The binder covers a largely helical surface of its target, a thiamine phosphate synthase/TenI domain-containing protein, where isoleucines and aromatic rings lie among polar and charged side chains.

Target sequence: MLALQKNKLEGVYCIIGEENFLHDAFDQTIKVCLENKVKLFQIRFKNKNIFFEHGPKLKNLIEEIHYHSGLVLVNDDITQIEEFNFDGIHLGQSDISPIFARHIYKEKIIGLSCYNSISLANQYLDYIDYVSFGAMHRSLTKKNAREISQAELQKIIKFKSKPKAIIGGINLDTYESNISNNFDMIAISDGIFSSEDLPSFLNMLNKS

Starting binder, 71 residues: GFDIDKLDLTPDNIRKIAKMLSQMDQEERIEFLRQFSEKNKRRLLAHLYEQYGKEDPEFLDELLEAYIAVS

Modelled complex:
């Protein structure tokens, strides 16, 4: 089970915030993602009350993604994994320790935000399944995230110890295939949910 | 024994459980945790960590050791 799910740590990684989830266009956007081979999703709610207030809708979404053989991870909140049967968790540097998460959830996917630092990635390699690096560009999703420098990016491209995602401000206008093709996953939020032609954008990403 | 689903893992209930666990030695914690299913042990540990992980990381490290011993 775990090895087969880890083969899905590639391609477009759709990041869903509460404002996306609650938007009238949400269902249609997710339908387009699923029709265009997006298999990896993250639920990133800053307001934890959304899990309680909109629990049935979230459970239905997760079931739909699973029906399409996709994976759904939760950001930060390890308490939600059992309630919603998330496939794993994505952790930041101020969140629960990856060591603790791995001991509790031996078979779940654990991802780690490493920002611009290969050293952070190397610190926890034995406990995580993938890493993310960013921000590539400033974004509405992580407004305060520092952009990675070109020197840092060149070092990050050479990192091969785990599947890696690039995140931060990626959309049709900012996408650079010669850079993004060096990553296993491309994590996108606003670039998906505000896209004027989402099928074309996803088709371009899937061909890269 | 305890059914965590019936005990409702609210912040108040987690606080009461944390206080009880803080007054136990490791053998007592292990026997307490042994009463629960694997799913409910994970749920309890996840909630304790979310509420106390920053405030008392040493306590959570001790609880993790007890969890590993019973799991």
């Amino acid at each position: 089970m775990l090895a087969l799910q880890k083969n899905k740590l590639e391609g477009v990684y759709c990041i869903i915030g509460e404002e996306n989830f609650l938007h009238d266009a949400f269902d249609q956007t997710i339908k387009v993602c699923l029709e265009n081979k997006v298999k990896l999703f993250q639920i990133r709610f800053k307001n934890k009350n959304i899990f309680f207030e909109h629990g049935p809708k979230l459970k239905n979404l997760i079931e739909e993604i699973h029906y399409h053989s996709g994976l759904v991870l939760v950001n930060d909140d390890i308490t939600q994994i059992e309630e919603f049967n998330f496939d794993g968790i994505h952790l930041g540097q101020s969140d629960i320790s990856p060591i603790f998460a791995r001991h509790i959830y031996k078979e779940k996917i654990i991802g780690l935000s490493c920002y611009n630092s290969i050293s952070l990635a190397n610190q926890y390699l034995d406990y995580i399944d993938y890493v993310s690096f960013g921000a590539m560009h400033r974004s509405l999703t992580k407004k305060n995230a520092r952009e990675i420098s070109q020197a840092e990016l060149q070092k990050i491209i050479k990192f091969k110890s785990k599947p890696k995602a690039i995140i931060g401000g990626i959309n049709l206008d900012t996408y650079e295939s010669n850079i993004s093709n060096n990553f296993d996953m491309i994590a996108i939020s606003d670039g998906i949910f505000s896209s004027e032609d989402l099928p074309s954008f996803l088709n371009m990403l899937n061909k890269s | 024994g305890f059914d965590i689903d019936k005990l409702d893992l609210t912040p108040d209930n987690i606080r009461k459980i944390a206080k009880m666990l803080s007054q136990m030695d490791q053998e007592e914690r292990i026997e307490f945790l042994r009463q629960f299913s694997e799913k409910n042990k994970r749920r309890l540990l996840a909630h304790l960590y979310e509420q106390y992980g920053k405030e008392d990381p040493e306590f959570l490290d001790e609880l993790l050791e007890a969890y590993i011993a019973v799991s």

The binder's third and fourth helices face this surface, which includes target Ile78, Thr79, Glu82, Ile96, Phe100, His103 and Ile104. All structures and binding outcomes here are computed, and none is measured. Each candidate mutates the reference, the best binder so far, and is compared with it.

## Candidate 1

Binder Arg42 forms a salt bridge with target Glu82 and touches target Ile104 and Tyr105. Leu45 rests on target Phe100 and Ile104, and Lys54 grazes target Ser94. Do you think histidine in place of Arg42, asparagine in place of Leu45 and leucine in place of Lys54 push affinity up or down?

Far down, by prediction. No reliable bound arrangement emerges, so contacts cannot be compared, but losing both a charge partner and a hydrophobic side chain is a plausible cause.

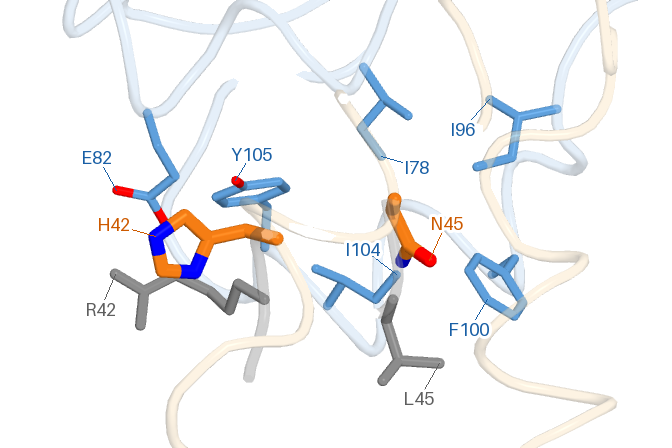
Histidine in place of Arg42 and asparagine in place of Leu45, overlaid on the reference pose near target Glu82, Phe100 and Ile104, with old side chains gray, new ones orange and target residues blue. The close-ups each come from a single predicted structure, whose polar contacts are dashed; the text goes by what most predictions agree on, which may be fewer bonds.

## Candidate 2

Binder Lys39 lies against target Glu82. Would binding be better or worse with arginine in place of Lys39?

Neither; it is predicted to be similar. Arginine makes a salt bridge with that glutamate, but lysine already supplies positive charge, so the gain may be negligible.

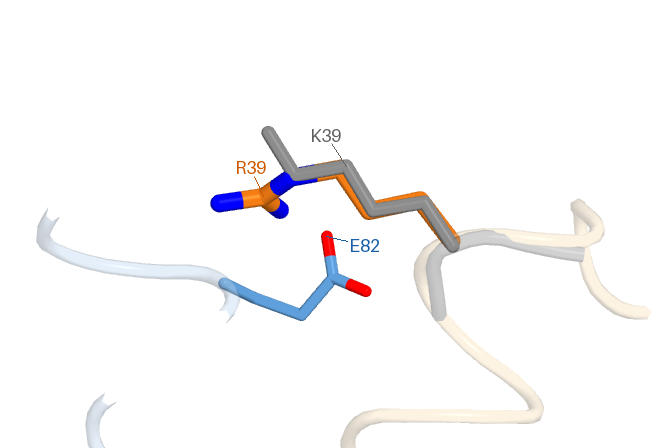
Arginine in place of Lys39, beside target Glu82.

## Candidate 3

Binder His47 touches target Thr79, and Ile68 touches target His103. Tyr49 covers target Ile96 and Phe100 and hydrogen-bonds to the backbone of target Ser97. Suppose the binder has glutamine in place of His47, leucine in place of Tyr49 and asparagine in place of Ile68. What happens to binding?

It is predicted to weaken greatly. Gln47 and Leu49 keep the old packing, and Leu49 adds target Ile104 but loses the hydrogen bond. Asn68 trades its packing for a hydrogen bond to target Lys106. That trade may be costly, though no mutation is isolated.

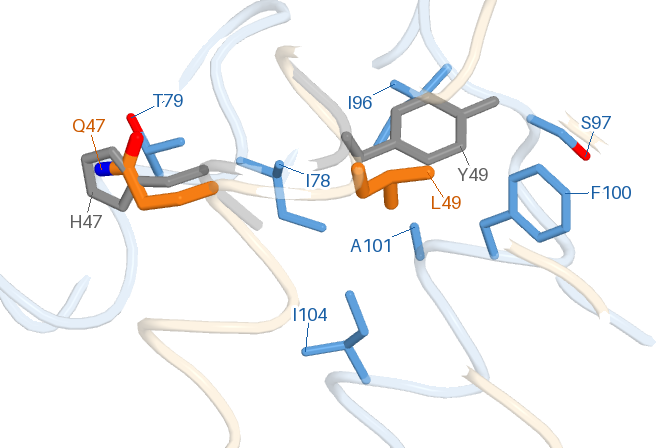
Leucine in place of Tyr49 and glutamine in place of His47, near target Thr79, Ile96 and Phe100.

## Candidate 4

Binder His47 and Tyr49 have the same starting contacts, while Leu60 has no steady partner. What happens to binding with leucine in place of both His47 and Tyr49, and phenylalanine in place of Leu60?

Predicted binding drops sharply. Leu47 keeps target Thr79, Leu49 meets target Ile78, Ile96, Phe100 and Ile104, and Phe60 reaches target Phe100. The tyrosine's hydrogen bond goes, but such plentiful packing leaves the drop largely unexplained.

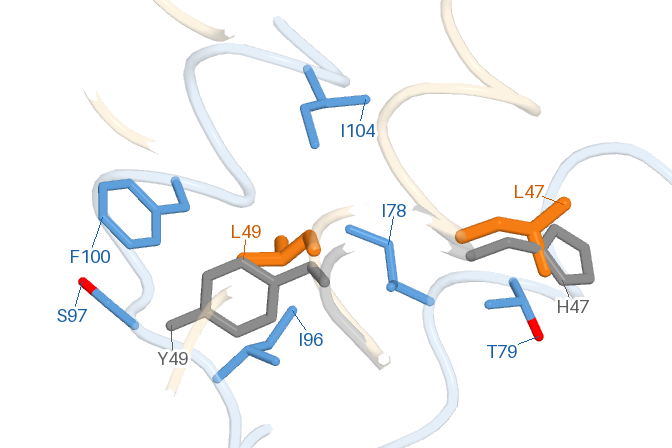
Leucine in place of both Tyr49 and His47, near target Thr79, Ile96 and Phe100.

## Candidate 5

Binder Lys39 touches target Glu82, and Tyr67 touches target Ile104. Glu50 pairs with target Lys48 and rests on target Thr79, close to the like charge of target Asp77. Is a candidate with leucine in place of Lys39, glycine in place of Glu50 and glutamine in place of Tyr67 worth pursuing?

No, it is predicted to bind worse. Leu39 keeps its contact without a charge, Gly50 has no steady partner, and Gln67 shifts to target His103, bonding to its backbone. Lost charge attraction, lost aromatic packing or a more flexible helix could contribute.

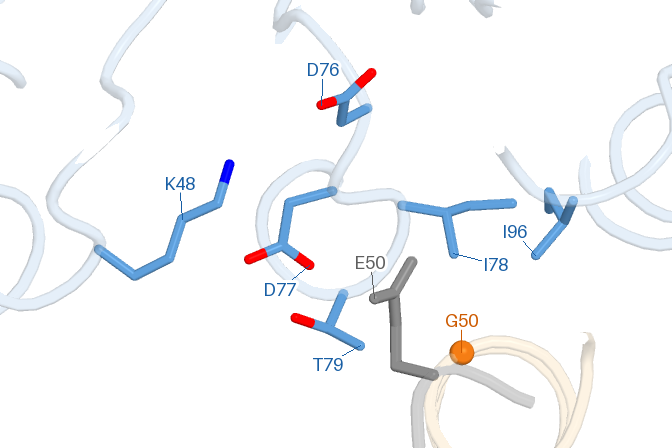
Glycine in place of Glu50, near target Lys48, Asp77 and Thr79.

## Candidate 6

Binder Tyr49, in the third helix, lies on target Ile96 and Phe100 and bonds to the backbone of target Ser97. What is the effect on binding of glycine in place of Tyr49?

Positive, by prediction, and this becomes the reference. Gly49 only brushes the two hydrophobic residues, while binder Lys54 settles against target Ser94 and Leu60 against target Phe100. Removing bulk may let the helices seat better. The tyrosine's hydrogen bond appears dispensable, so its loss alone is unlikely to explain the Leu49 candidates.

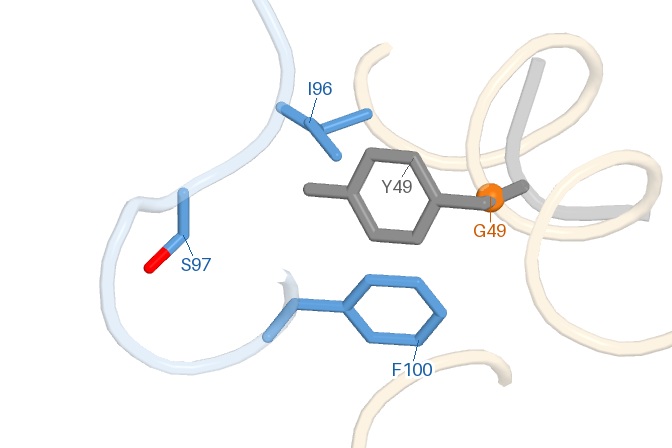
Glycine in place of Tyr49, near target Ile96, Ser97 and Phe100.

## Candidate 7

Binder Arg43 touches target Glu82, Lys54 touches target Ser94 and bonds to its backbone, and Leu60 rests on target Phe100. Would you expect leucine in place of Arg43, tyrosine in place of Lys54 and proline in place of Leu60 to move affinity up or down?

Steeply down, as modelled. Leu43 stays by the glutamate without complementing its charge, Tyr54 loses steady contact, and Pro60 scarcely reaches the phenylalanine. Proline may also distort the fourth helix.

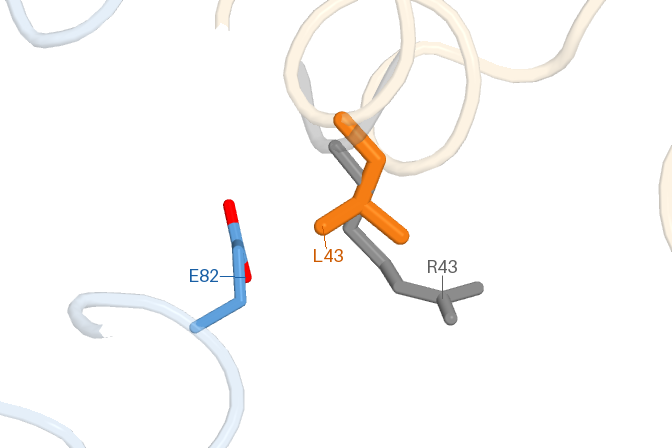
Leucine in place of Arg43, beside target Glu82.

## Candidate 8

Binder Ala46 sits on target Ile78 and Thr79, His47 on target Thr79, and Lys54 on target Ser94. Would binding be better or worse with valine in place of Ala46, glutamine in place of His47 and glutamate in place of Lys54?

Much worse, the prediction says. Val46 adds target Ile104, Gln47 keeps its partner, and Glu54 loses hold of the serine. Branched valine may crowd a close fit, or the charge reversal may hurt; their effects cannot be separated.

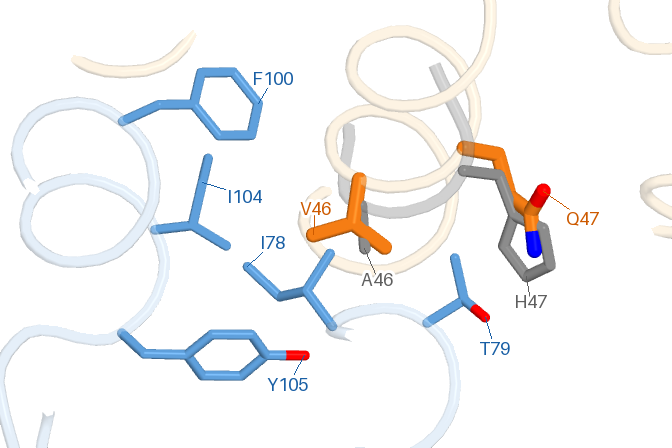
Valine in place of Ala46 and glutamine in place of His47, near target Ile78, Thr79 and Ile104.

## Candidate 9

Binder Lys39 still touches target Glu82. Suppose arginine is put in place of Lys39, now alongside Gly49. What happens to binding?

Little change is predicted. Arginine again forms a salt bridge, probably doing much the same job as lysine.

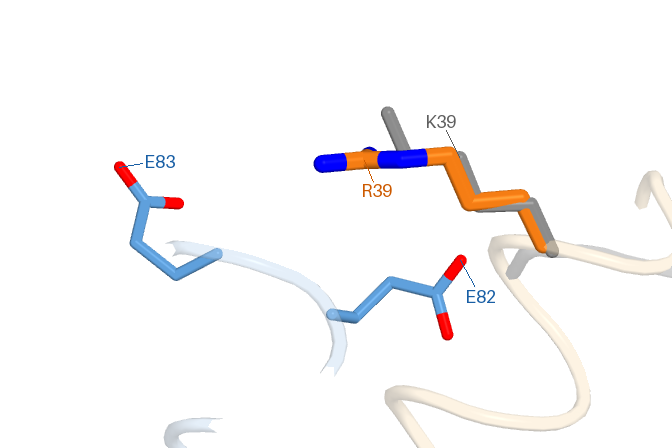
Arginine in place of Lys39, near target Glu82 and Glu83.

## Candidate 10

Binder Glu50 now touches target Ile78 and Thr79, bonds to the former's backbone, and remains near target Asp77. Binder Lys6 and Gly53 have no steady partners. What happens to binding with asparagine in place of Lys6, alanine in place of Glu50 and valine in place of Gly53?

Predicted binding rises, and all three mutations join Gly49 in the reference. Ala50 skims target Ile78, Thr79 and Ile96, Val53 skims target Asp95 and Ile96, and Asn6, in a loop, stays off the interface. Lys54 loses its hydrogen bond. Relief of charge repulsion or a firmer third helix may explain the gain, though no single mutation can take credit.

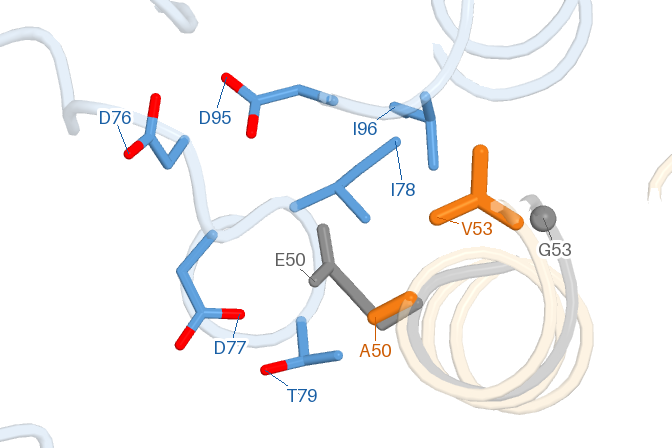
Alanine in place of Glu50 and valine in place of Gly53, near target Asp77, Ile78 and Ile96.

## Candidate 11

Binder Lys39 touches target Glu82, Arg42 forms a salt bridge with it, and Tyr67 rests on target Ile104. Is it worth pursuing asparagine in place of Lys39, lysine in place of Arg42 and isoleucine in place of Tyr67?

No, computed binding is worse. Asn39 hardly reaches the glutamate, Lys42 keeps target Ile104 and Tyr105 but loses the bridge, and Ile67 moves to target Phe100. Binder Leu45 and Leu64 each lose an old partner too. A looser hold on the glutamate and rearranged packing may both matter.

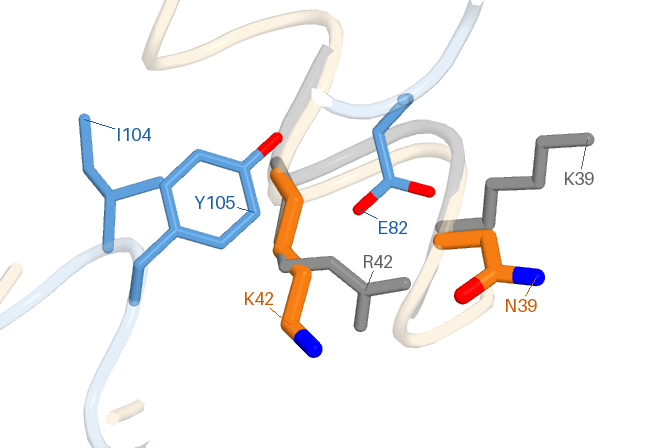
Lysine in place of Arg42 and asparagine in place of Lys39, near target Glu82, Ile104 and Tyr105.

## Candidate 12

Binder Asp61, in the fourth helix, has no steady target contact. How does glutamate in place of Asp61 affect binding?

Neutrally, by prediction. Glu61 keeps the charge and also finds no partner, which probably explains the result.

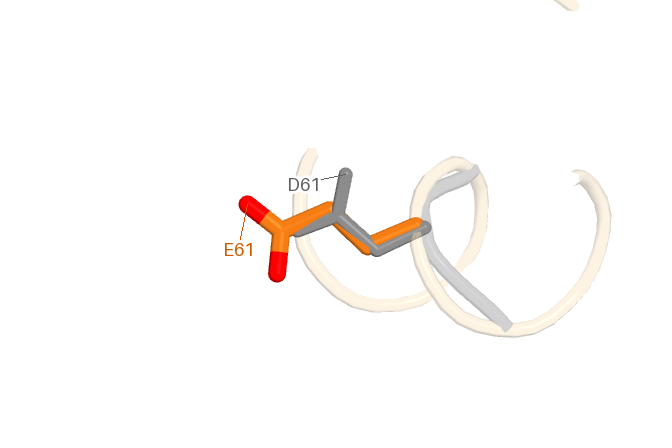
Glutamate in place of Asp61, with no target residue close enough to draw.

## Candidate 13

Binder Lys39 touches target Glu82, while Leu21 in the first helix and Phe59 in the fourth lack steady target contacts. In your view, do alanine in place of Leu21, arginine in place of Lys39 and leucine in place of Phe59 push affinity up or down?

Neither way, as computed. Arg39 keeps the contact and the other two stay off the target, so the interface seems undisturbed.

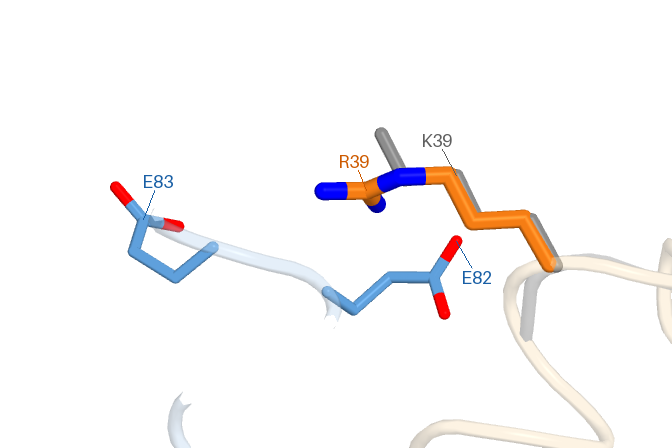
Arginine in place of Lys39, near target Glu82 and Glu83.

## Candidate 14

Binder Lys39 rests against target Glu82. Would the current reference bind better or worse with only arginine in place of Lys39?

Neither; modelled binding is similar. Arginine touches the same glutamate, here without a salt bridge, and the two positive residues appear interchangeable.

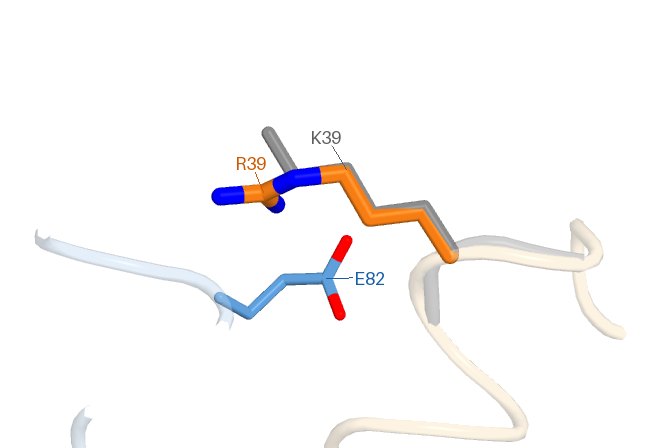
Arginine in place of Lys39, beside target Glu82.

## Candidate 15

Binder Arg42 contacts target Glu82, Ile104 and Tyr105, Leu45 covers target Phe100 and Ile104, and Ala46 meets target Ile78. Suppose the binder has valine in place of Arg42, proline in place of Leu45 and threonine in place of Ala46. What becomes of binding?

It is expected to weaken severely. The binder cannot be placed with confidence, so its new contacts are unknown. Valine cannot form the salt bridge, and proline may disrupt the third helix.

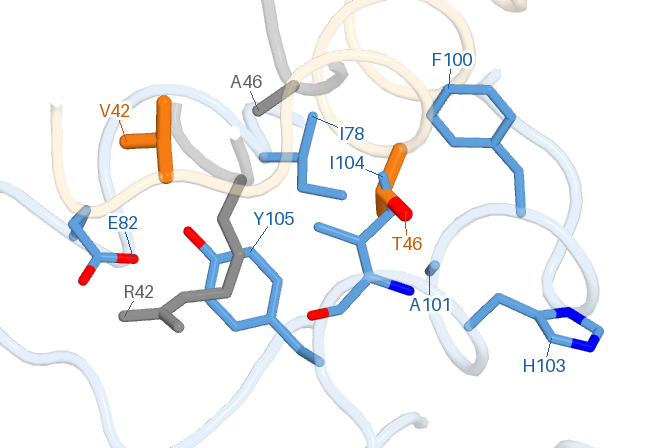
Threonine in place of Ala46 and valine in place of Arg42, overlaid on the reference pose near target Ile78, Glu82 and Ile104.

## Candidate 16

Binder Leu45 lies across target Phe100 and Ile104. What happens to binding with methionine in place of Leu45?

It is predicted to stay put. Methionine touches both residues, suggesting that another hydrophobic side chain of similar size serves equally well.

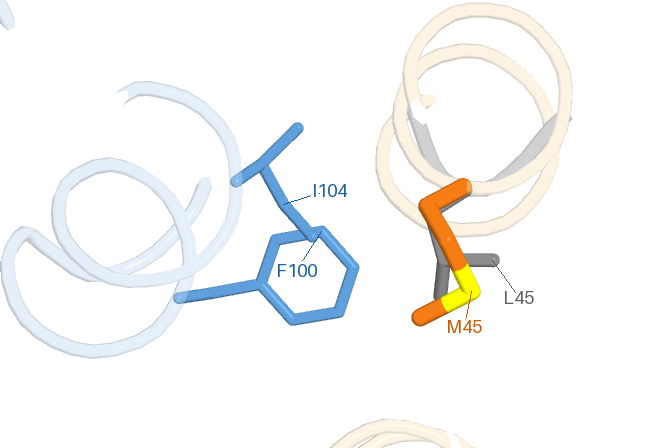
Methionine in place of Leu45, beside target Phe100 and Ile104.

## Candidate 17

Binder Lys39 touches target Glu82, His47 touches target Thr79, and Ala50 grazes target Ile78, Thr79 and Ile96. Are asparagine in place of Lys39, glutamine in place of His47 and phenylalanine in place of Ala50 worth pursuing together?

No, predicted binding is worse. Asn39 hardly meets the glutamate, Gln47 keeps its contact, and Phe50 presses on target Asp77 and Thr79. Binder Arg43 loses target Glu82, and Tyr67 loses target Ile104. The large ring may displace the binder, though the lost charge could also contribute.

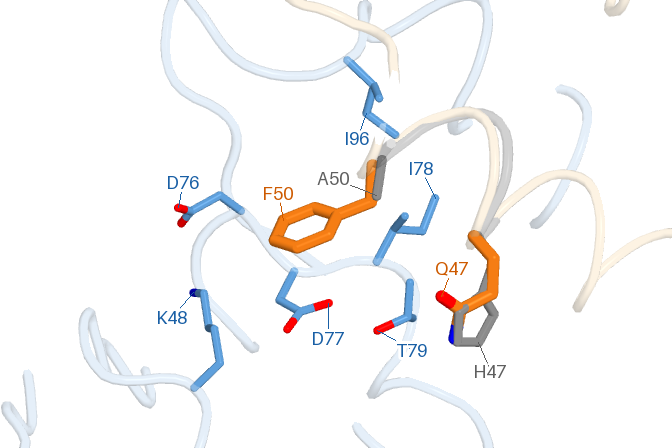
Phenylalanine in place of Ala50 and glutamine in place of His47, near target Asp77 and Thr79.

## Candidate 18

Binder Glu38, in the third helix, has no steady target partner. What is the effect on binding of proline in place of Glu38?

Neutral, as modelled. Pro38 also stays clear of the target, and it may lie early enough in the helix for proline to be tolerated.

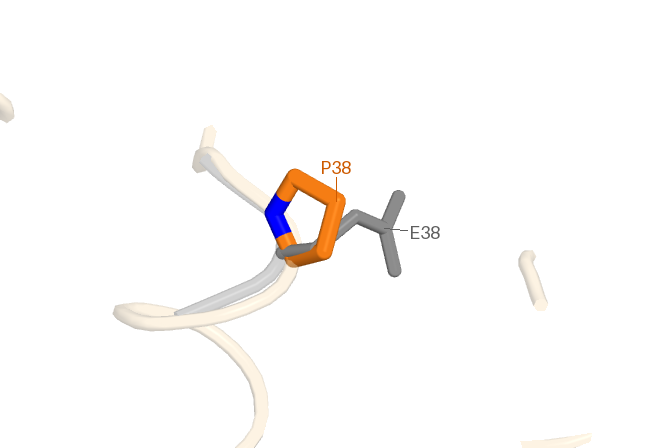
Proline in place of Glu38, with no target residue close enough to draw.

## What the predictions favor

The best design is candidate 10, predicted to bind far better than the start. It carries asparagine in place of Lys6, glycine in place of Tyr49, alanine in place of Glu50 and valine in place of Gly53, and its interface is modelled with confidence.

Final sequence: GFDIDNLDLTPDNIRKIAKMLSQMDQEERIEFLRQFSEKNKRRLLAHLGAQYVKEDPEFLDELLEAYIAVS

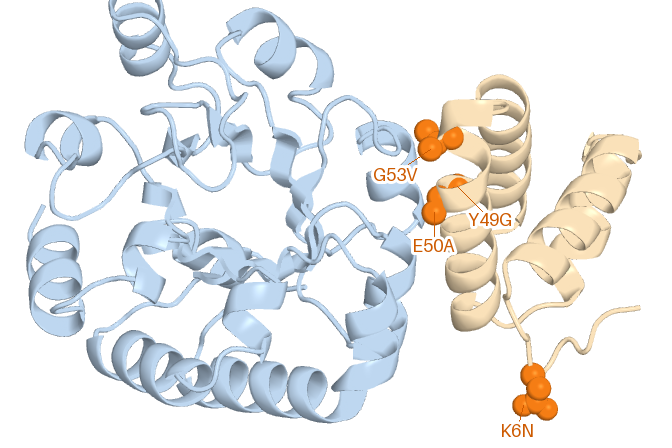
The final complex, with the target pale blue, the binder pale orange and side chains that differ from the start as orange spheres.

The predictions favor positive side chains at binder positions 39, 42 and 43, around target Glu82. Lysine or arginine serves at 39, while arginine supplies the salt bridge at 42. Leucine or methionine suits position 45, against target Phe100 and Ile104. Binder Leu60, Leu64, Tyr67 and Ile68 extend that hydrophobic cover over target Phe100, His103 and Ile104, and binder His47 rests on target Thr79.

Where the third helix passes target Ile78 and Ile96, the predictions favor small residues: alanine at 46 and 50, and glycine at 49, the only one of these tested alone. They argue against bulk in this stretch, negative charge near target Asp77, loss of positive charge around target Glu82, and proline at helical positions that contact the target. These cautions rest mostly on combined mutations, so each remains an inference.